A nanobody against an IclR-type domain protein from Microbacteriaceae

A tyrosine in one of the target's loops stood out at this site, touched by both CDR1 and CDR2 of the starting nanobody. The target was an HTH iclR-type domain-containing protein from Microbacteriaceae, possibly a single domain of it. None of these binders was made or assayed; all structures and binding effects were computed.

Target sequence: MKGNELVWRALADRALEGQRTWRNVADLAYEAGVPSTTAYLALERLESNGTIDRYSRGGLAVVSIDKLLTMLCAWRNLERDTLAWTTREGIGPVLDSKLGPSALGGADAANAILKGRAVADFNEHIVYLPASVNLTTLPAGKEVRVVLMDKRAAKTWSGYSSLAQTYADLFATPGWQSSEFRKALRDSFLRDREWDQEGDVR

Starting nanobody: EVQLVESGGGLVQPGGSLRLSCTASGMTRLIREMGWYRQAPGNQRELAATILAYGATDYADSVKGRFTISRDKNTVYLQMNSLKPEDTAVYYCHLEKVTSGFIPSNYWGQGTQVTVSS

Structure prediction before any mutation:
């Protein structure tokens, strides 16, 4: 992922966890794992389109999670971040390793988030692995997309990609099943935050 | 393999409280959900409470506002307040995880008896 996308995802993840405000841009840059200049540039687009408010004291707040997720979806280049395609069987030993971070994404993460609300079976899998993992022994396949896991993801994800990343990856994945999983996530967690908090039934 | 060890059941008077705990050991990566199901004699096993990987919770209507589920790493807790005789059941710890084959697998504890009687 590019530096602006890392900043936008950090904002989205924290907003979905209940933290919409930031004391300063430096704290955001540190959490996102980017230079401060990258964080300032990433925020320019968000301020200009009303996704965030900047404060005179140097802080900021996310005011539209829907706009933020829309930008993450629009920028998501899953092919650029794909390290390899492999088989279900080939990835098994890597996932069973206890020595490094890994996460499931896409429909597998959506099912972990939605439990009992999943809409379809889906056999394409996304596996996030850090750059330190040796991939040269993986058999070529079509079932498992191996995606680069950034440093913040490695620290903060608990075996599944975050709601924001899962949403963006499903948007970037072609097919009606990916669209149905993304719609289910929106309806369960994102719909009421889009329009108006008075109408929020949560 | 995942093993689930439950504790905290027992006998309590109506209006009383109990706290159940369940600790998962073994291959505990990729947990989708942990929770509690209960089964009274002659009935089917039913959901009491669940907590998902990202902290979302779901409760049976009969326990909403009285039971609270929480999770700390590989341990799930069920705080049961304002207990009623109809809460009498065997409470089973449940864990769902994804294996390396991308297939959900379900694991169950042996159950702990909760009895609410005057």
């Amino acid at each position: 992922m590019k530096g602006n996308e890392l900043v936008w995802r950090a904002l989205a993840d924290r907003a979905l966890e209940g933290q919409r405000t930031w004391r300063n841009v430096a704290d955001l840059a540190y959490e996102a794992g980017v230079p401060s200049t990258t964080a300032y540039l990433a925020l320019e687009r968000l301020e200009s389109n009303g996704t965030i408010d900047r404060y005179s004291r140097g802080g900021l707040a996310v005011v539209s999670i829907d706009k933020l997720l829309t930008m993450l979806c629009a920028w998501r280049n899953l092919e650029r971040d794909t390290l390899a395609w492999t088989t279900r069987e080939g990835i098994g030993p890597v996932l069973d390793s206890k020595l490094g971070p890994s996460a499931l994404g896409g429909a597998d993460a959506a099912n972990a988030i939605l439990k009992g609300r999943a809409v379809a079976d889906f056999n394409e899998h996304i596996v996030y692995l850090p750059a330190s993992v040796n991939l040269t022994t993986l058999p070529a396949g079509k079932e498992v997309r191996v995606v680069l896991m950034d440093k913040r993801a490695a620290k903060t994800w608990s075996g599944y990609s975050s709601l924001a990343q899962t949403y963006a990856d499903l948007f970037a994945t072609p097919g009606w099943q990916s669209s149905e999983f993304r719609k289910a996530l929106r309806d369960s967690f994102l719909r009421d935050r889009e329009w108006d908090q008075e109408g929020d039934v949560r | 393999e995942v093993q689930l060890v439950e504790s905290g059941g027992g006998l309590v008077q109506p209006g009383g409280s109990l706290r159940l705990s369940c600790t998962a050991s073994g291959m505990t990566r990729l947990i989708r959900e942990m929770g509690w199901y209960r089964q009274a004699p002659g009935n089917q096993r039913e959901l009491a409470a669940t907590i998902l990987a990202y902290g979302a919770t779901d409760y049976a209507d009969s326990v909403k506002g009285r039971f609270t589920i929480s999770r700390d790493k590989n341990t799930v807790y069920l705080q049961m307040n304002s207990l009623k005789p109809e809460d009498t059941a065997v409470y089973y710890c449940h864990l769902e995880k994804v294996t390396s084959g991308f297939i959900p697998s379900n694991y169950w504890g042996q159950g702990t008896q909760v009895t609410v009687s005057s």

Numbering runs sequentially along each chain, with no antibody scheme. That tyrosine, target Y160, met binder L30 and R32 in CDR1 and A53 and Y54 in CDR2. From CDR3, binder F102 reached a largely hydrophobic patch around target I91, L95 and L104. Every change was made in the binder, and each variant was compared with its parent, the best design up to then.

The R29L variant's predicted affinity sank below the parent's. In CDR1, R29 had hydrogen-bonded to target S102 and the backbone of target S97; with leucine, no reliable pose emerged. A purely hydrophobic side chain may have been a poor match for this polar loop.

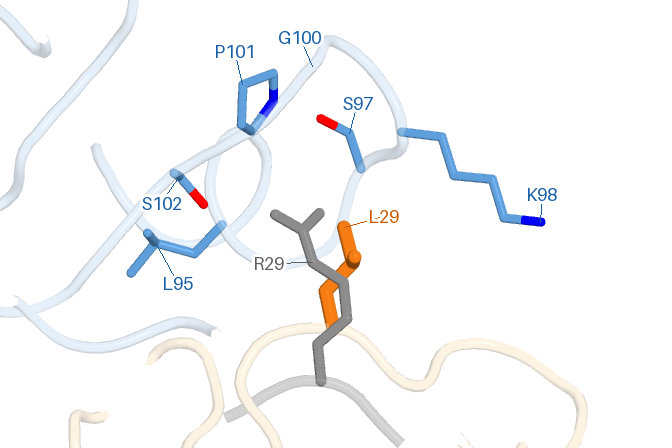
R29L near target S97, G100 and S102, with the old side chain gray, the new one orange and target residues blue. Only one of the repeated predictions is pictured each time, with dashes for its possible hydrogen bonds; some don't hold up in repeat predictions, and the text doesn't count them.

What R32G did to modelled binding was weaken it. R32 had rested against target N111, A112 and Y160, and the variant could not be placed with confidence. Glycine removes that packing surface and loosens the backbone, either of which could have mattered.

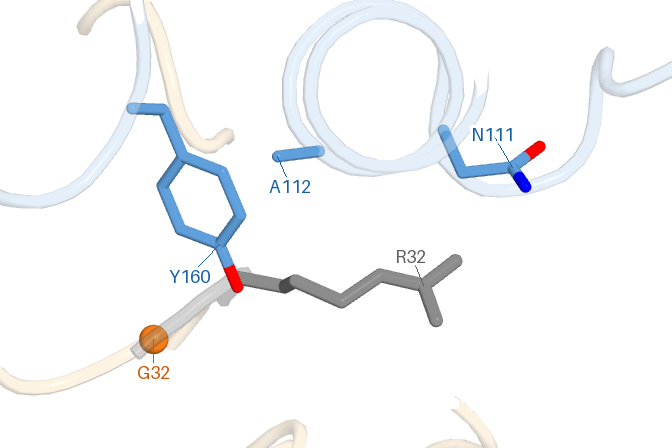
R32G laid onto the parent's pose, beside target N111, A112 and Y160.

Next came G101S, predicted to bind more tightly than the parent. This CDR3 position only grazed target R88 with either residue, but neighboring binder S100 gained a hydrogen bond to target D96. The benefit was perhaps indirect, through a less flexible loop. This variant became the parent.

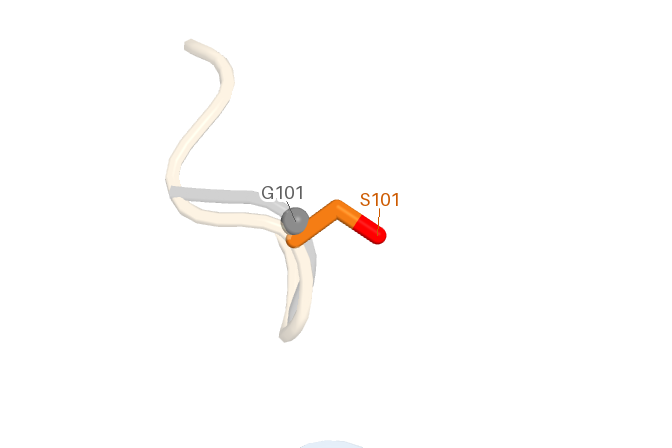
G101S, with no target residue near enough to be drawn.

With L30I, computed affinity fell far below the parent's. L30 had packed against target L104 and G159, its backbone hydrogen-bonded to target Y160. Isoleucine gave no dependable pose. It is the same size as leucine but branches next to the backbone, a shape this spot may not have accommodated.

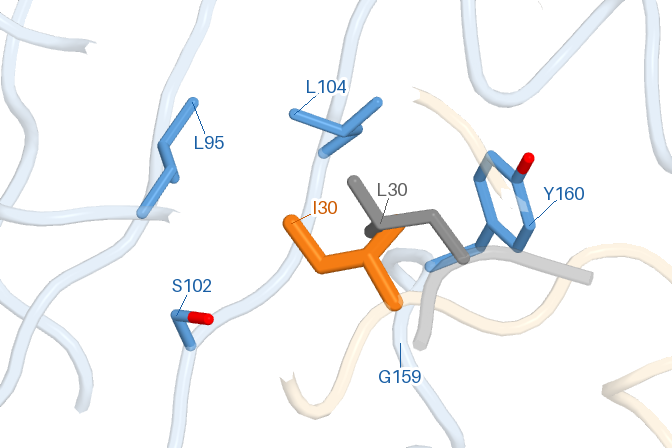
L30I among target L95, L104, G159 and Y160.

The predicted effect of L30F was to strengthen binding greatly. Phenylalanine kept leucine's contacts, including the backbone hydrogen bond, and added packing against target L95, S102, A103 and Y160. The broad, flat ring seemed to fill a hollow that leucine had only partly occupied. F30 was carried forward.

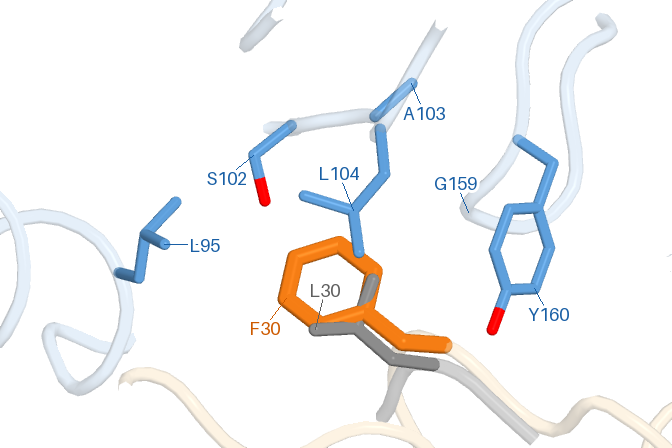
L30F among target L95, S102, A103, L104, G159 and Y160.

The I31V/R32W variant was expected to bind less tightly than the parent. Position 31 merely brushed target Y160 before and after. R32 had packed against target A112 and Y160, whereas tryptophan lay against N111, A112 and K115. Losing the Y160 contact was a plausible cost, but the two changes were not separated.

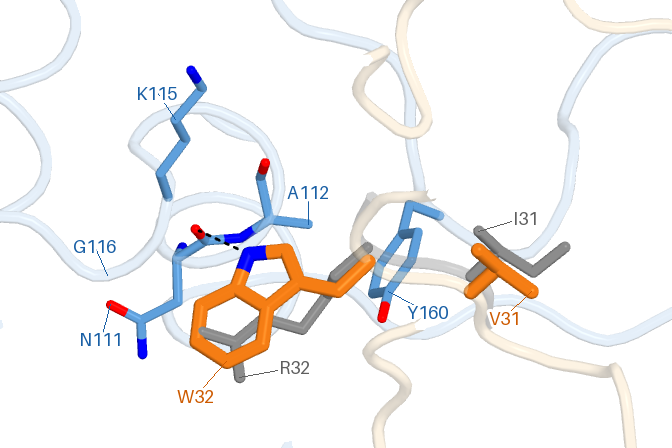
I31V/R32W near target N111, A112, K115 and Y160.

For R32Y/F102L, modelled affinity dropped well below the parent's. Tyrosine at 32 left target Y160 and lay against N111, A112 and G116. Leucine at 102 kept target R88, I91, L104 and H125 but lost the ring's reach to L95, V127 and V144, and binder S100 also came away from L95. This variant alone could not show which change was responsible.

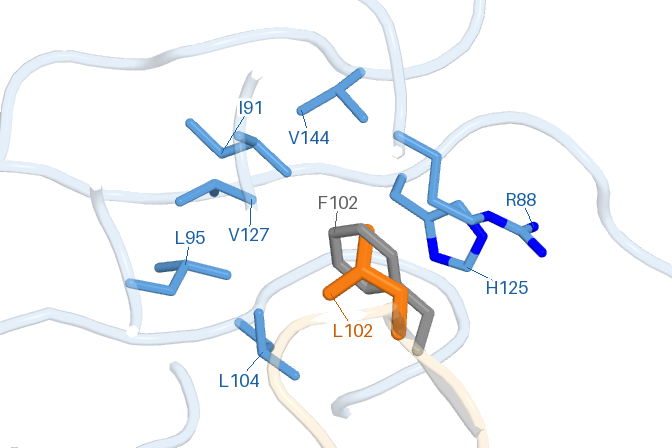
F102L among target R88, I91, L95, L104, H125, V127 and V144.

E33D left predicted binding about where it was. In the starting design, E33 had formed a salt bridge with target K115, but in this parent it made only glancing contact, as did aspartate. Shortening the acid apparently had little to disturb. The parent kept E33.

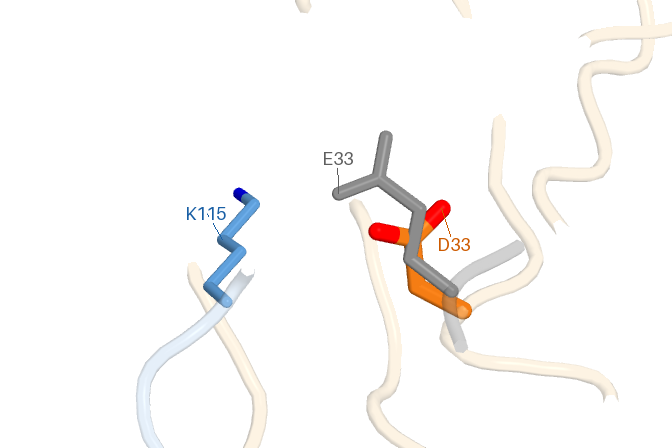
E33D beside target K115.

The F30L/S105V variant was computed to bind far less tightly than the parent. Leucine gave up the ring's packing on target L95, S102 and A103, while CDR3 position 105 had no lasting contact either way. Binder M27 lost target D96, and binder R29 lost its hydrogen bond to the target G100 backbone. New contacts, binder R32 with target N111 and a salt bridge from binder D58 to target K115, evidently did not compensate. The earlier L30F result pointed to the missing ring as the likely cause.

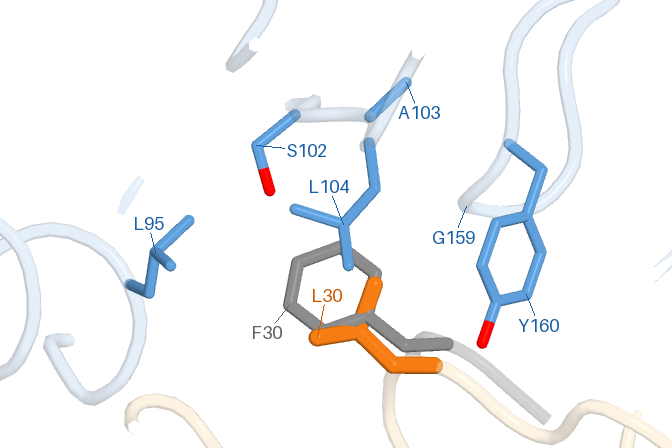
F30L among target L95, S102, A103, L104, G159 and Y160.

The L52M variant's predicted affinity stayed roughly level with the parent's. Methionine at this CDR2 position leaned on target K115 just as leucine had, so one greasy side chain seemed as good as the other. Binder R29 lost a hydrogen bond to the target L95 backbone at no evident cost. The change was not kept.

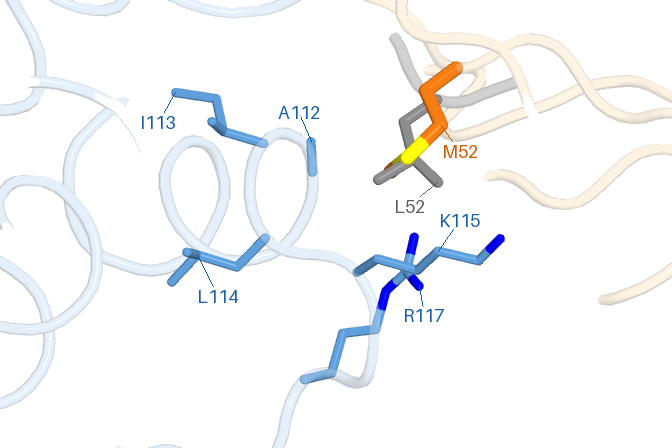
L52M near target A112, I113 and K115.

What F30V/E33M did to computed binding was weaken it sharply. F30 had been extensively packed and E33 had scarcely reached target K115; the variant had no trustworthy pose. Valine is small and branches early, like isoleucine, making it the likelier culprit, although a contribution from methionine could not be excluded.

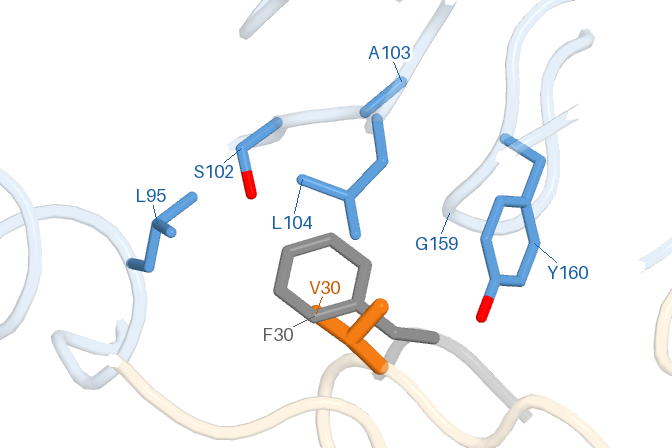
F30V among target L95, S102, A103, L104, G159 and Y160.

M27P/F30L was predicted to bind less tightly than the parent. In CDR1, M27 had packed against target D96, and proline made no steady contact. Leucine at 30 again fell short of target L95, S102 and A103. The lost ring could have accounted for the decline, so the effect of proline itself remained unknown.

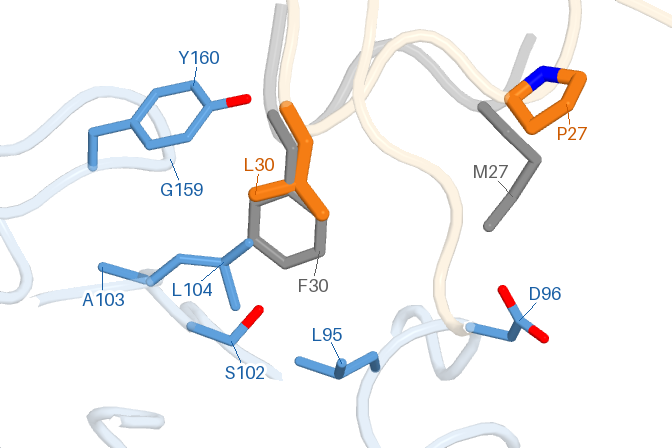
M27P/F30L near target L95, D96, L104 and Y160.

With R29Q, modelled affinity stayed close to the parent's. R29 had hydrogen-bonded to target S102 and the backbones of L95, S97 and G100, whereas glutamine only skimmed L95 and D96. The contacts did not explain so mild a result. Those bonds may have been worth little in competition with water, and F30, absent when R29L was tried, may have steadied the loop. R29 was retained.

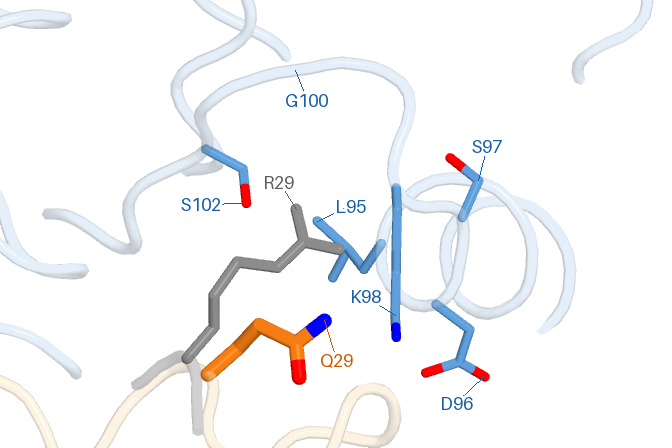
R29Q near target L95, D96, S97, G100 and S102.

The expected effect of L52N/I103K was to strengthen binding. Asparagine traded leucine's packing on target K115 for a hydrogen bond to the target A112 backbone, and binder Y54 gained packing on target L163. CDR3 position 103 had no persistent contact as isoleucine or lysine. A short amide suits an exposed backbone group, which made N52 the more visible explanation, but neither change was tried alone. Both passed into the new parent.

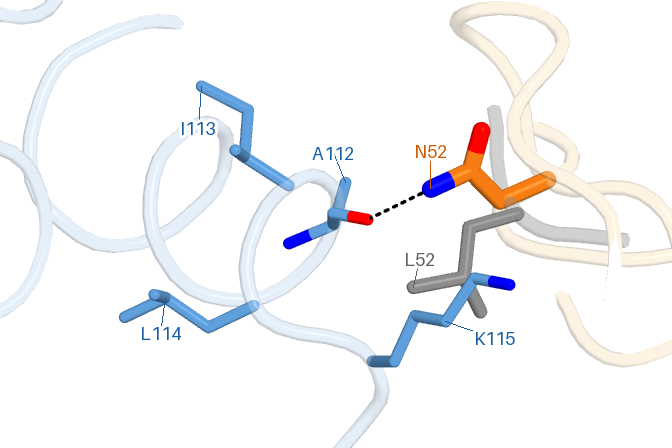
L52N beside target A112, I113, L114 and K115.

The S101T variant was predicted to bind about as tightly as the parent. Serine had just grazed target R88, and threonine made no regular contact. Either small hydroxyl side chain seemed acceptable at a position so little engaged with the target. S101 stayed.

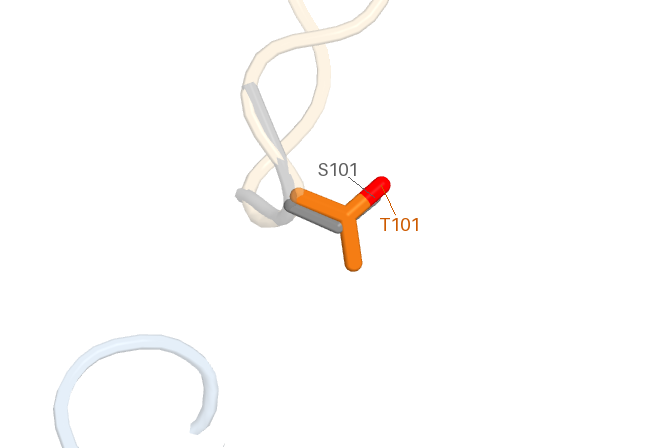
S101T, with no target residue close enough to be shown.

For F30M/E33W, computed affinity sank far below the parent's. Methionine held target L104 and Y160, including the backbone hydrogen bond, but lost L95, S102, A103 and G159. Tryptophan packed against target K115, which glutamate had hardly touched. Binder N52 gained a hydrogen bond to the target I113 backbone, while binder Y54 lost target L163. A flexible chain was probably a poor substitute for the ring, though the paired changes left that unproven.

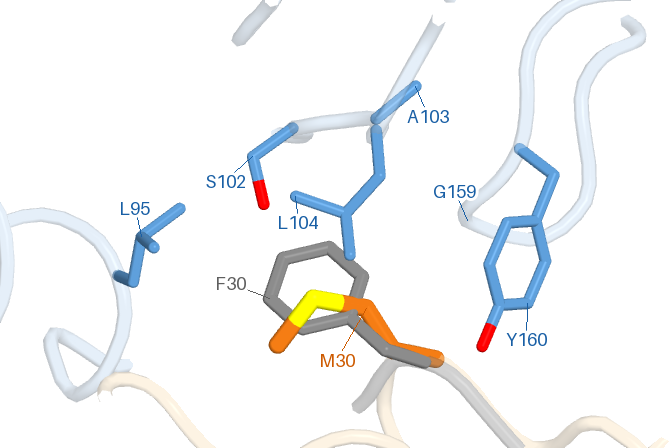
F30M among target L95, S102, A103, L104, G159 and Y160.

F102L on its own left predicted binding essentially unchanged. Leucine kept target R88, I91, L104, H125 and V127, losing L95 and V144. Binder S100 also lost target L95 and binder Y54 lost S162, while binder R32 gained target N111 and binder N52 hydrogen-bonded to the I113 backbone. The patch apparently accepted a smaller hydrophobic residue. That cast suspicion on R32Y, or the pairing, in the earlier R32Y/F102L variant, although the parents differed. F102 was retained.

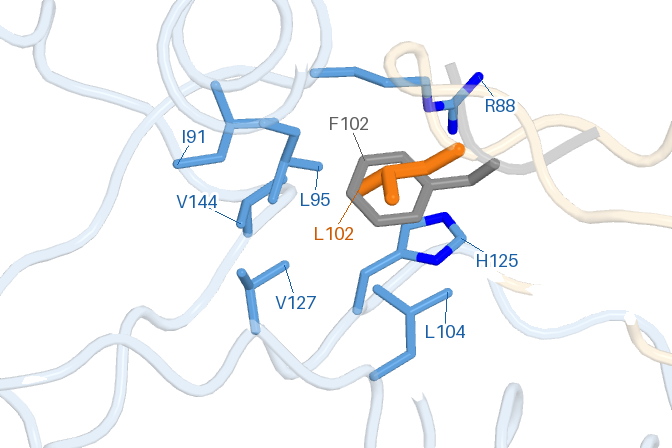
F102L among target R88, I91, L95, L104, H125, V127 and V144.

The best design overall was L30F/L52N/G101S/I103K. It was predicted to bind far better than the starting nanobody, with a confidently modelled interface.

Final sequence: EVQLVESGGGLVQPGGSLRLSCTASGMTRFIREMGWYRQAPGNQRELAATINAYGATDYADSVKGRFTISRDKNTVYLQMNSLKPEDTAVYYCHLEKVTSSFKPSNYWGQGTQVTVSS

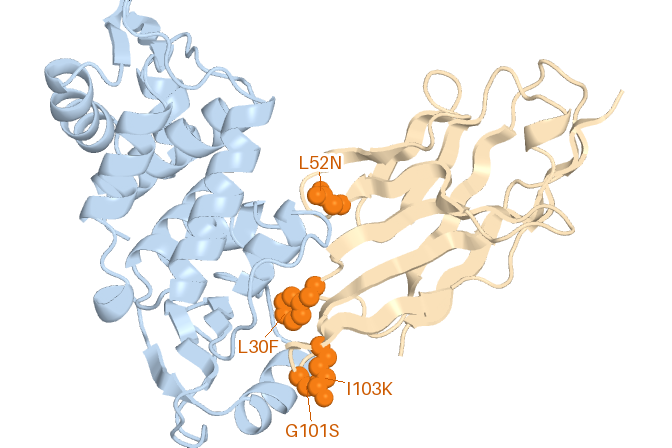
The final complex, with the target pale blue, the binder pale orange and the side chains that differ from the start as orange spheres.

Above all, the predictions favored phenylalanine at binder position 30, filling the space lined by target L95, S102, A103, L104, G159 and Y160, with a backbone hydrogen bond to Y160. Every variant with an aliphatic residue there fared worse than its phenylalanine counterpart or, for isoleucine, worse even than leucine. The second hydrophobic patch, around target I91, L104, H125 and V127, accepted phenylalanine or leucine at binder 102. Binder A53 and Y54 covered target Y160 in the final design but were never varied.

Around that core, the predictions favored keeping arginine at binder 32, beside target A112, and avoiding glycine or, less certainly, large aromatics there. They favored a polar residue over leucine at 29, and serine or threonine at 101, with binder S100 hydrogen-bonding to target D96. Asparagine at 52, reaching the target A112 backbone, was favored as a pair with lysine at 103. Conservative swaps near target K115, at binder 33 and 52, offered no predicted gain.